Side-chain replacements in a minibinder against a Chthonomonas DUF1858 protein

A loop phenylalanine, flanked by a proline and an aspartate, marked the site studied on the target, a DUF1858 domain-containing protein from Chthonomonas. A 64-residue minibinder laid two helices across it. All structures were computed, and all effects on binding were predicted from them rather than measured.

Target sequence: MRVPPDMKIKKVLELYEGMLDVVVELSPEFKRLRNPVLRKAMTNRITVEQAARIAGVPLARMLYTLNVAAGEDPQWIIEELKTLPYAAHEVQPVNPSHKPQELAELADSDPRIQFLDLMPFDERQEDPLPTILKQLVALKDKQQILLIRHPFDPIPLRDLALKFGFSSWAEERAPHEWFTYFYRPAQSKEK

Starting binder: GVTRKERGFVSYNMDYLYFQKEKIREHGGALAEAYRREYDDAAGLLREKHAGSRLMQRELREAA

Computed backbone of the complex, before any changes:
């Protein structure tokens, strides 16, 4: 991993051209780093992991984004990320047996849905995981939803998506035809 | 040899079966039986749909 969790943010910004823009894109909390005085004061002592925690960015999303920007192969990054702990706001994986409220009013044609059919990947015997993660990370609006179609409930994928801050709900609509929604829960209203 | 892309495809699908095996090991009784049924169903699907993948068929045999 070219950008490990314990690397200082100062080092990340020094080693990889254009990384300031990448970091600022991850969270509004990082917009302050565009100020050179604040950037110097803030980046001297904090690691990638600490910055993610401070900004409320899931560590898996932070590491994926920074390492791809540093030119690392997504396949290599994915295997490293599978070993990470869940983000704090995802203390327990939710695997509900009924449709979550966030999805209850969702029509099939809802513009928030980005659909990715994984059956062609299966037919071509191609690993869909790099494409799935790229699309999850590309969902800029927190209300956007990734919907996939797959031959079975992809529980290990759903587990990995939690580390990126995505809850999921899956249903079998026909034999071996599973639809899985990846969504981000609404922000907590409580302290 | 086996390409990285082919290994990734097989690994992606086998992770589901390994998850079920861990749950069978963690639980007993009726819950373990439910996970075994899920395992058998998915393994049967992978065996049939990907009969032409020598790596997949080997991994399925070794996992059994």
């Amino acid at each position: 991993m070219r950008v490990p969790p314990d690397m200082k943010i100062k080092k990340v910004l020094e080693l990889y051209e254009g990384m300031l823009d990448v970091v600022v894109e991850l969270s509004p909390e990082f917009k302050r780093l565009r100020n050179p005085v604040l950037r110097k004061a803030m980046t001297n002592r904090i690691t990638v992991e600490q910055a993610a925690r401070i900004a409320g960015v899931p560590l898996a999303r932070m590491l994926y984004t920074l390492n791809v920007a540093a030119g690392e192969d997504p396949q290599w990054i994915i295997e490293e990320l599978k070993t990470l702990p869940y983000a704090a706001h995802e203390v327990q994986p939710v695997n509900p047996s009924h449709k979550p409220q966030e999805l209850a009013e969702l029509a099939d044609s809802d513009p928030r849905i980005q659909f990715l059919d994984l059956m062609p990947f299966d037919e071509r015997q191609e690993d869909p995981l790099p494409t799935i993660l790229k699309q999850l990370v590309a969902l800029k609006d927190k209300q956007q939803i990734l919907l996939i179609r797959h031959p079975f409930d992809p529980i290990p994928l759903r587990d990995l998506a939690l580390k990126f801050g995505f809850s999921s709900w899956a249903e079998e609509r026909a034999p071996h035809e599973w639809f899985t929604y990846f969504y981000r829960p609404a922000q907590s209203k409580e302290k | 040899g086996v390409t990285r892309k082919e290994r990734g495809f097989v690994s992606y699908n086998m992770d589901y079966l390994y998850f079920q095996k861990e749950k069978i090991r963690e639980h007993g009784g009726a819950l373990a039986e439910a996970y075994r049924r899920e395992y058998d169903d998915a393994a049967g699907l992978l065996r049939e749909k990907h009969a032409g993948s020598r790596l997949m068929q080997r991994e399925l045999r070794e996992a059994a």

In step 1, F19M ranked lower than the start. The binder's Phe19, in helix 1, had rested against target Ile155, whereas the methionine variant could not be placed reliably. A rigid ring may cover that hydrophobic side chain better than a flexible one.

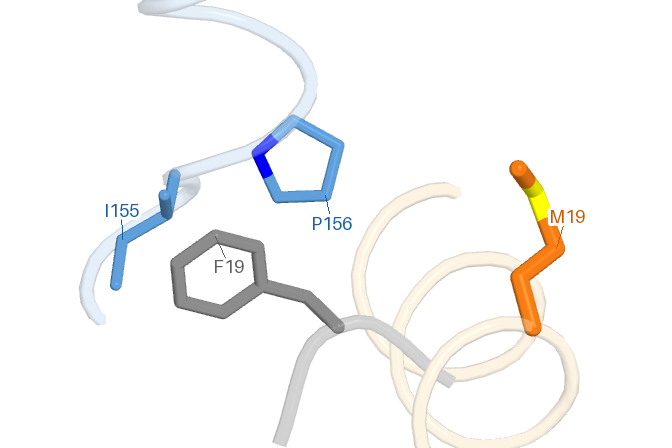
F19M overlaid on the earlier pose, with the old side chain gray, the new one orange, and target Ile155 and Pro156 blue. The close-ups each come from a single predicted structure, whose polar contacts are dashed; the text counts only contacts that most of the models share.

Step 2, K49V, also lowered the ranking. Lys49 in binder helix 2 had formed a salt bridge with target Asp122, which a short, uncharged valine cannot do. No dependable pose emerged, and the start remained the working design.

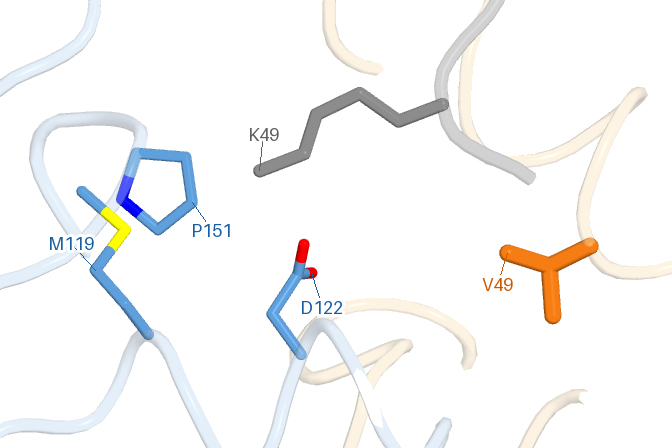
K49V overlaid on the earlier pose, near target Met119, Asp122 and Pro151.

N13M/D15M/Y16V ranked lower in step 3. In binder helix 1, Asp15 had paired with target Lys82, Tyr16 had lain against target Phe152 and Asp153, and Asn13 had only grazed the surface. The variant's placement was uncertain. Losing the charge pair may have contributed, but the three replacements could not be separated.

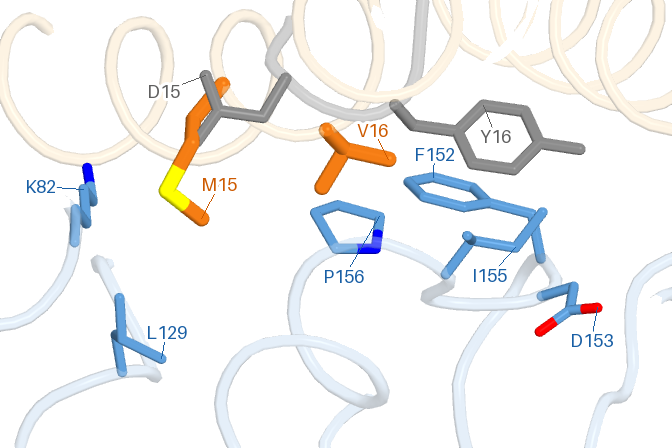
Y16V and D15M, with target Lys82, Phe152, Asp153 and Pro156.

With L45Y, step 4 ranked far higher and supplied a new working design. Leu45 in binder helix 2 had contacted target Phe152 and His176. Tyrosine kept both partners, reached target Pro151 and Asp122, and hydrogen-bonded to the latter. Its ring and hydroxyl apparently suited a patch where ring-shaped side chains border a carboxylate. Elsewhere, binder Phe19 gained contact with target Pro93, although binder Asp15 came near the like-charged target Glu79.

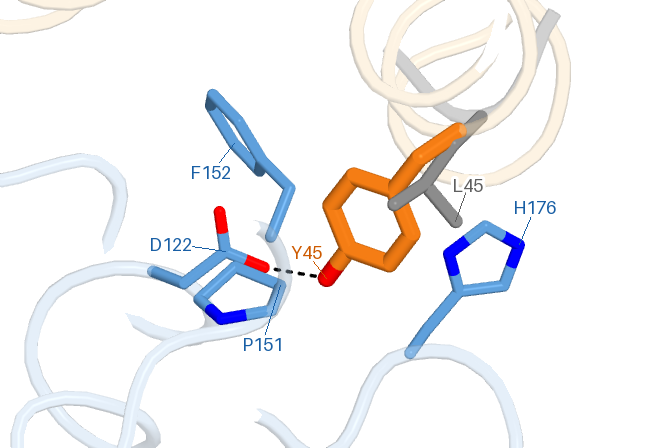
L45Y among target Asp122, Pro151, Phe152 and His176.

N13V, in step 5, ranked far lower than the working design. Both side chains merely brushed target Phe152, so local contacts did not explain the drop. Binder Phe19, Leu31 and Tyr35 lost their respective contacts with target Pro93, Gln92 and Ile155, suggesting that the β-branched valine disturbed how the helices sat.

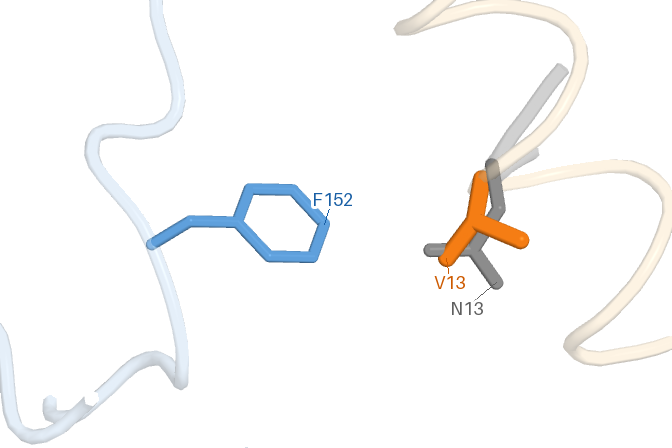
N13V beside target Phe152.

Step 6 introduced Y45I, and the ranking fell far lower. Isoleucine has neither the ring that had lain against target Pro151, Phe152 and His176 nor a hydroxyl to offer target Asp122, and no convincing complex was obtained. Tyrosine thus outranked both aliphatic residues tried here.

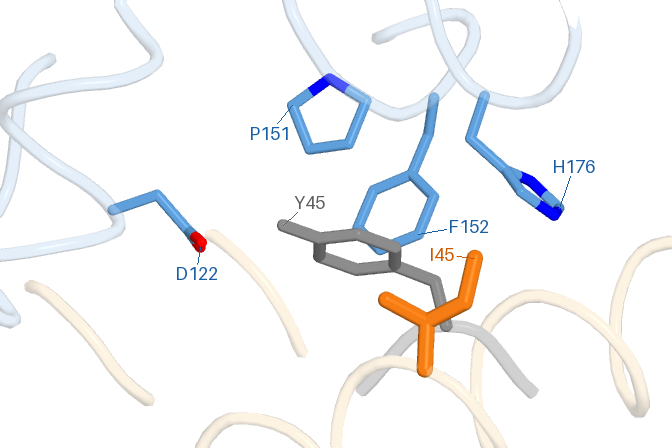
Y45I with target Asp122, Pro151, Phe152 and His176.

The combination R4Y/F9N/L31A ranked far lower in step 7. Binder Phe9 had covered target Asp122, Gln125 and Glu126. Asparagine stayed on that patch and added hydrogen bonds to Asp122 and the Glu126 backbone. Binder Ala31 lost leucine's contact with target Gln92, while Tyr4 hardly reached target Gln75. The new polar bonds seemingly did not offset lost packing, which extended to binder Tyr16, Phe19 and Gln20.

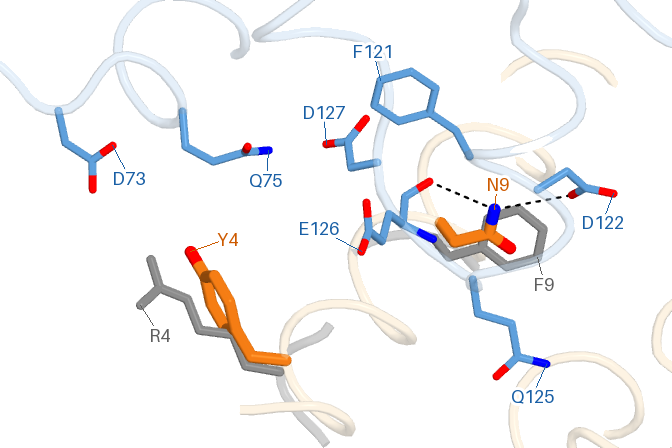
F9N and R4Y, with target Gln75, Asp122, Gln125 and Glu126.

In step 8, Y16T/E38R ranked higher, and both replacements were carried forward. Glu38 in binder helix 2 had sat close to the like-charged target Asp153. Arginine formed a salt bridge there and lay along target Val94 and Trp178. In helix 1, the smaller Thr16 retained target Phe152 and Pro156 but gave up tyrosine's other contacts, including a hydrogen bond to the Asp153 backbone. Binder Asp41 also gained hydrogen bonds to target His176 and Trp178. Turning repulsion into attraction was a plausible cause, though neither replacement was tested alone.

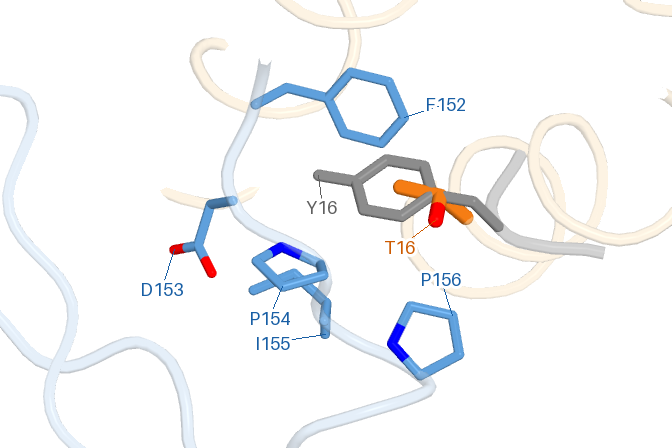
Y16T beside the target stretch from Phe152 to Pro156.

F19L/Y35L/R38A followed in step 9 and ranked far lower. Binder Phe19 had met target Ile155, Pro156 and Asp159, while binder Tyr35 and Arg38 had shared target Val94. Removing two rings along with the arginine's salt bridge probably stripped too much from this end of the interface, and the variant had no well-defined pose.

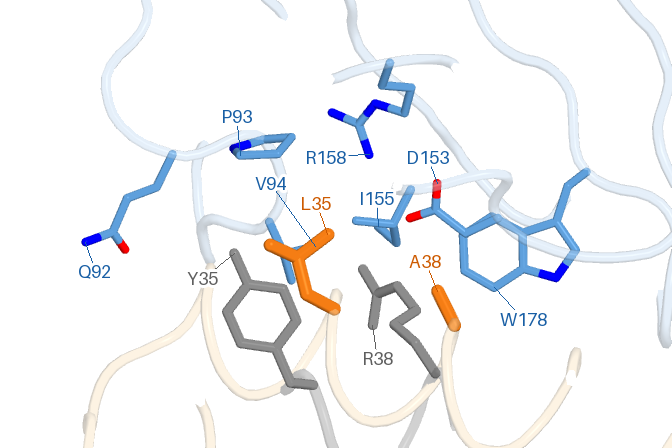
Y35L and R38A overlaid on the earlier pose, near target Val94, Asp153, Ile155 and Trp178.

Step 10, L31Y/A42M, gave a lower ranking. Binder Tyr31 only skimmed target Gln92, where leucine had sat snugly. Binder Met42 still met target Phe152, as alanine had, but its helix neighbors Tyr45 and Leu46 lost that ring. The longer side chain may have crowded them away.

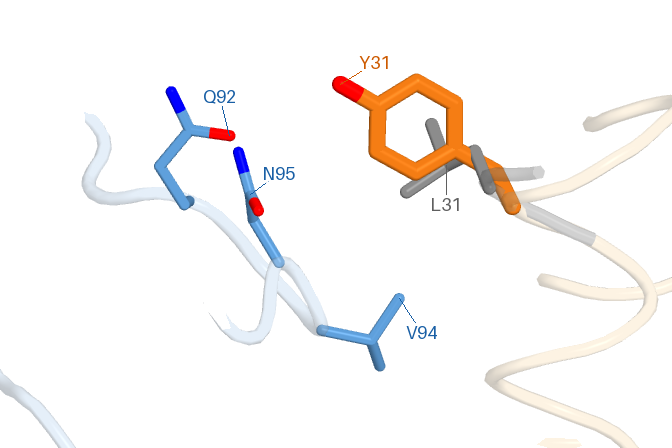
L31Y near target Gln92, Val94 and Asn95.

H27R/R38Q likewise ranked lower in step 11. Arg27, in the binder's loop, found no stable partner, although histidine had scarcely touched target Gln92 either. Binder Gln38 lost arginine's salt bridge to target Asp153 and its packing against Val94 and Trp178, which seemed the likelier cost.

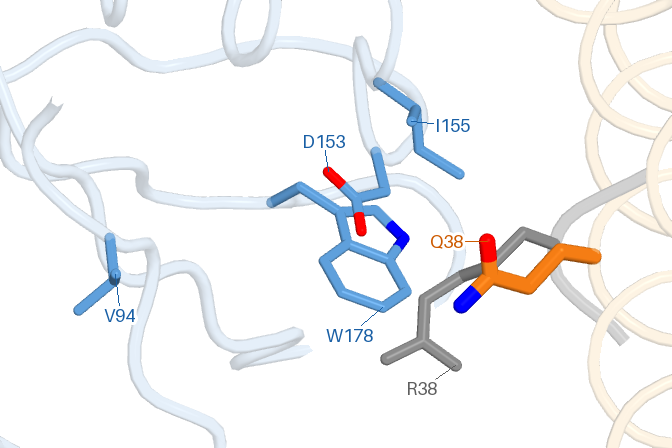
R38Q with target Val94, Asp153, Ile155 and Trp178.

In step 12, H27L/L31F/A34Y ranked about level with the working design and was not retained. Binder Leu27 stayed marginal, while Phe31 and Tyr34 both settled against target Val94. The tyrosine also hydrogen-bonded to target Arg158 and the Asn95 backbone. Binder Arg38 lost its own contact with Val94, so the added rings may partly have traded one interaction for another.

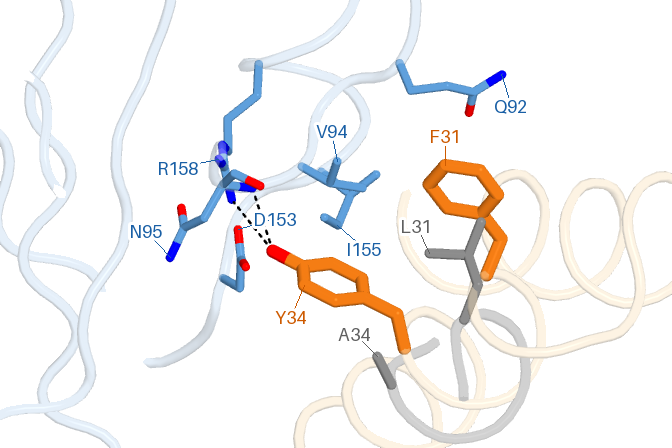
A34Y and L31F, with target Gln92, Val94, Asn95 and Arg158.

Q20R/A42I placed step 13 far lower. Binder Gln20 had contacted target Ile155, and binder Ala42 had contacted target Phe152, but neither new side chain held a steady contact. The binder shifted, taking its Arg38 away from target Val94 and Trp178. Isoleucine may have been too bulky for the space that alanine filled.

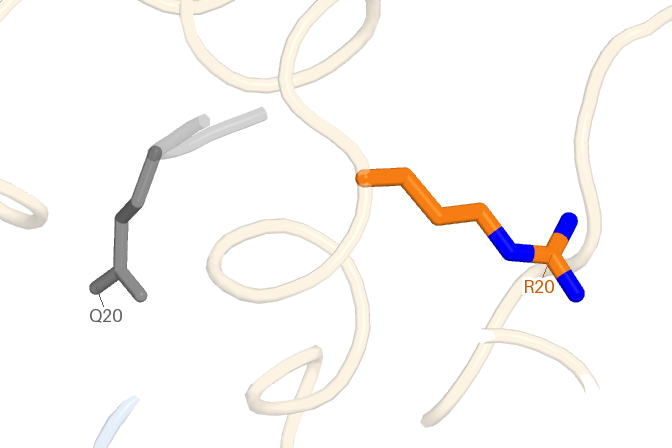
Q20R with the old binder overlaid on the new pose and no target residue close enough to draw.

Step 14 paired A42L/H50L and ranked far lower too. Binder Leu50 could not reproduce histidine's hydrogen bonds to target Asp122 and Gln125. The pose changed, leaving binder Leu42 against target Asp159 instead of Phe152. Crowding, loss of the polar anchor or both could have been responsible.

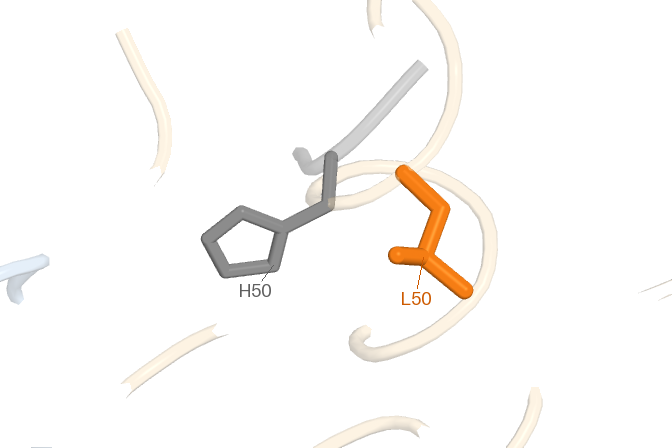
H50L with the old binder overlaid on the new pose and no target residue within drawing distance.

G8K left the ranking essentially unchanged in step 15, and the working design stood. The lysine in binder helix 1 leaned on target Asp127, which glycine had hardly reached, but formed no salt bridge. Binder Tyr12 lost contact with the same aspartate, perhaps making the exchange an even one.

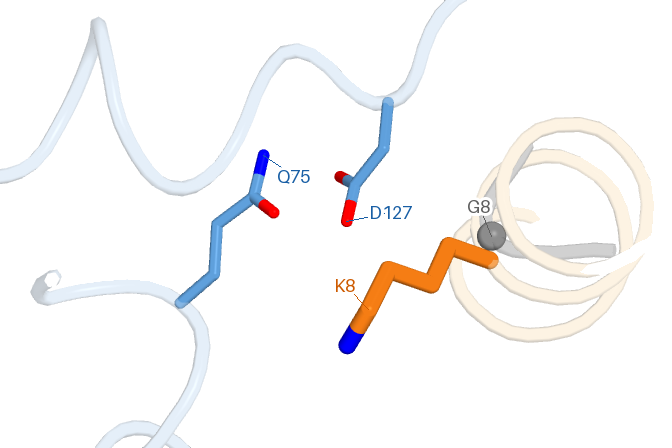
G8K near target Gln75 and Asp127.

In step 16, R4V/H27Y ranked far lower. Binder Arg4 and His27 had made only glancing contact with target Trp76 and Gln92, respectively, yet the variant could not be positioned with confidence. The contacts offered no explanation for so large an effect.

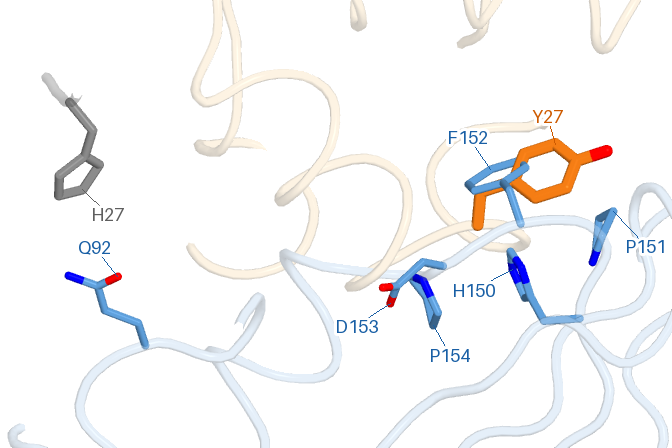
H27Y overlaid on the earlier pose, with target Gln92 and His150 through Pro154.

G8K/Q20A/A34R ranked higher in step 17 and was kept. Binder Arg34 extended across target Val94 and Pro96, where alanine had only grazed the valine. Binder Lys8 met target Gln75 and Asp127, while Ala20 gave up glutamine's contact with target Ile155. Binder Tyr12, Asn13 and Asp15 gained packing against target His150, Phe152 and Pro156, respectively. Because G8K alone had been neutral, the gain probably involved one or both of the other replacements.

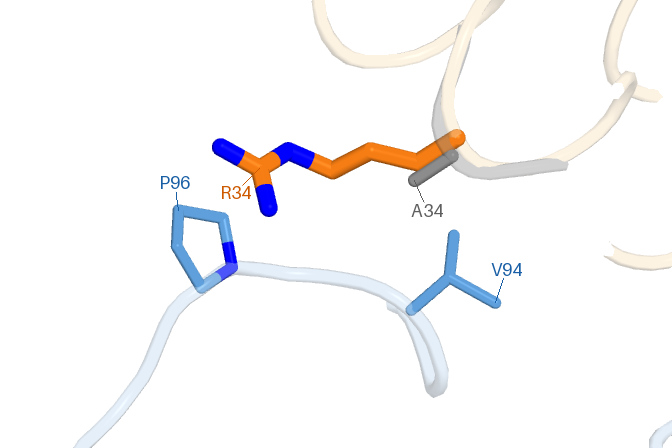
A34R beside target Val94 and Pro96.

This design, carrying G8K/Y16T/Q20A/A34R/E38R/L45Y, was the best overall. It ranked far higher than the start and had a confidently predicted interface.

Final binder: GVTRKERKFVSYNMDTLYFAKEKIREHGGALAERYRRRYDDAAGYLREKHAGSRLMQRELREAA

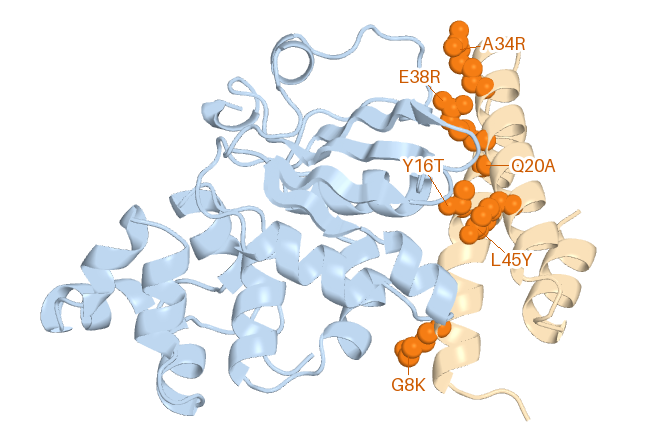
The final complex, with the target pale blue, the binder pale orange and the side chains that differ from the start as orange spheres.

The predictions most clearly favored tyrosine at binder position 45, with its ring against target Phe152 and His176 and a hydrogen bond to target Asp122. Single replacements also supported keeping the binder's aromatic Phe19 over target Ile155, its Asn13 rather than valine and, in the starting design, its Lys49 beside Asp122. Combined replacements pointed less directly to binder Arg38 opposite target Asp153, a small residue at position 42 against Phe152, a hydrogen-bonding His50 and a long Arg34 over target Val94 and Pro96. The binder's Phe9, Tyr12 and Tyr35 supplied further aromatic packing, and its Asp15 paired with target Lys82. Variants that enlarged position 42, removed the rings at 9, 19 or 45, or neutralized position 15 or 38 ranked lower, and extra hydrogen bonds alone did not ensure stronger predicted binding.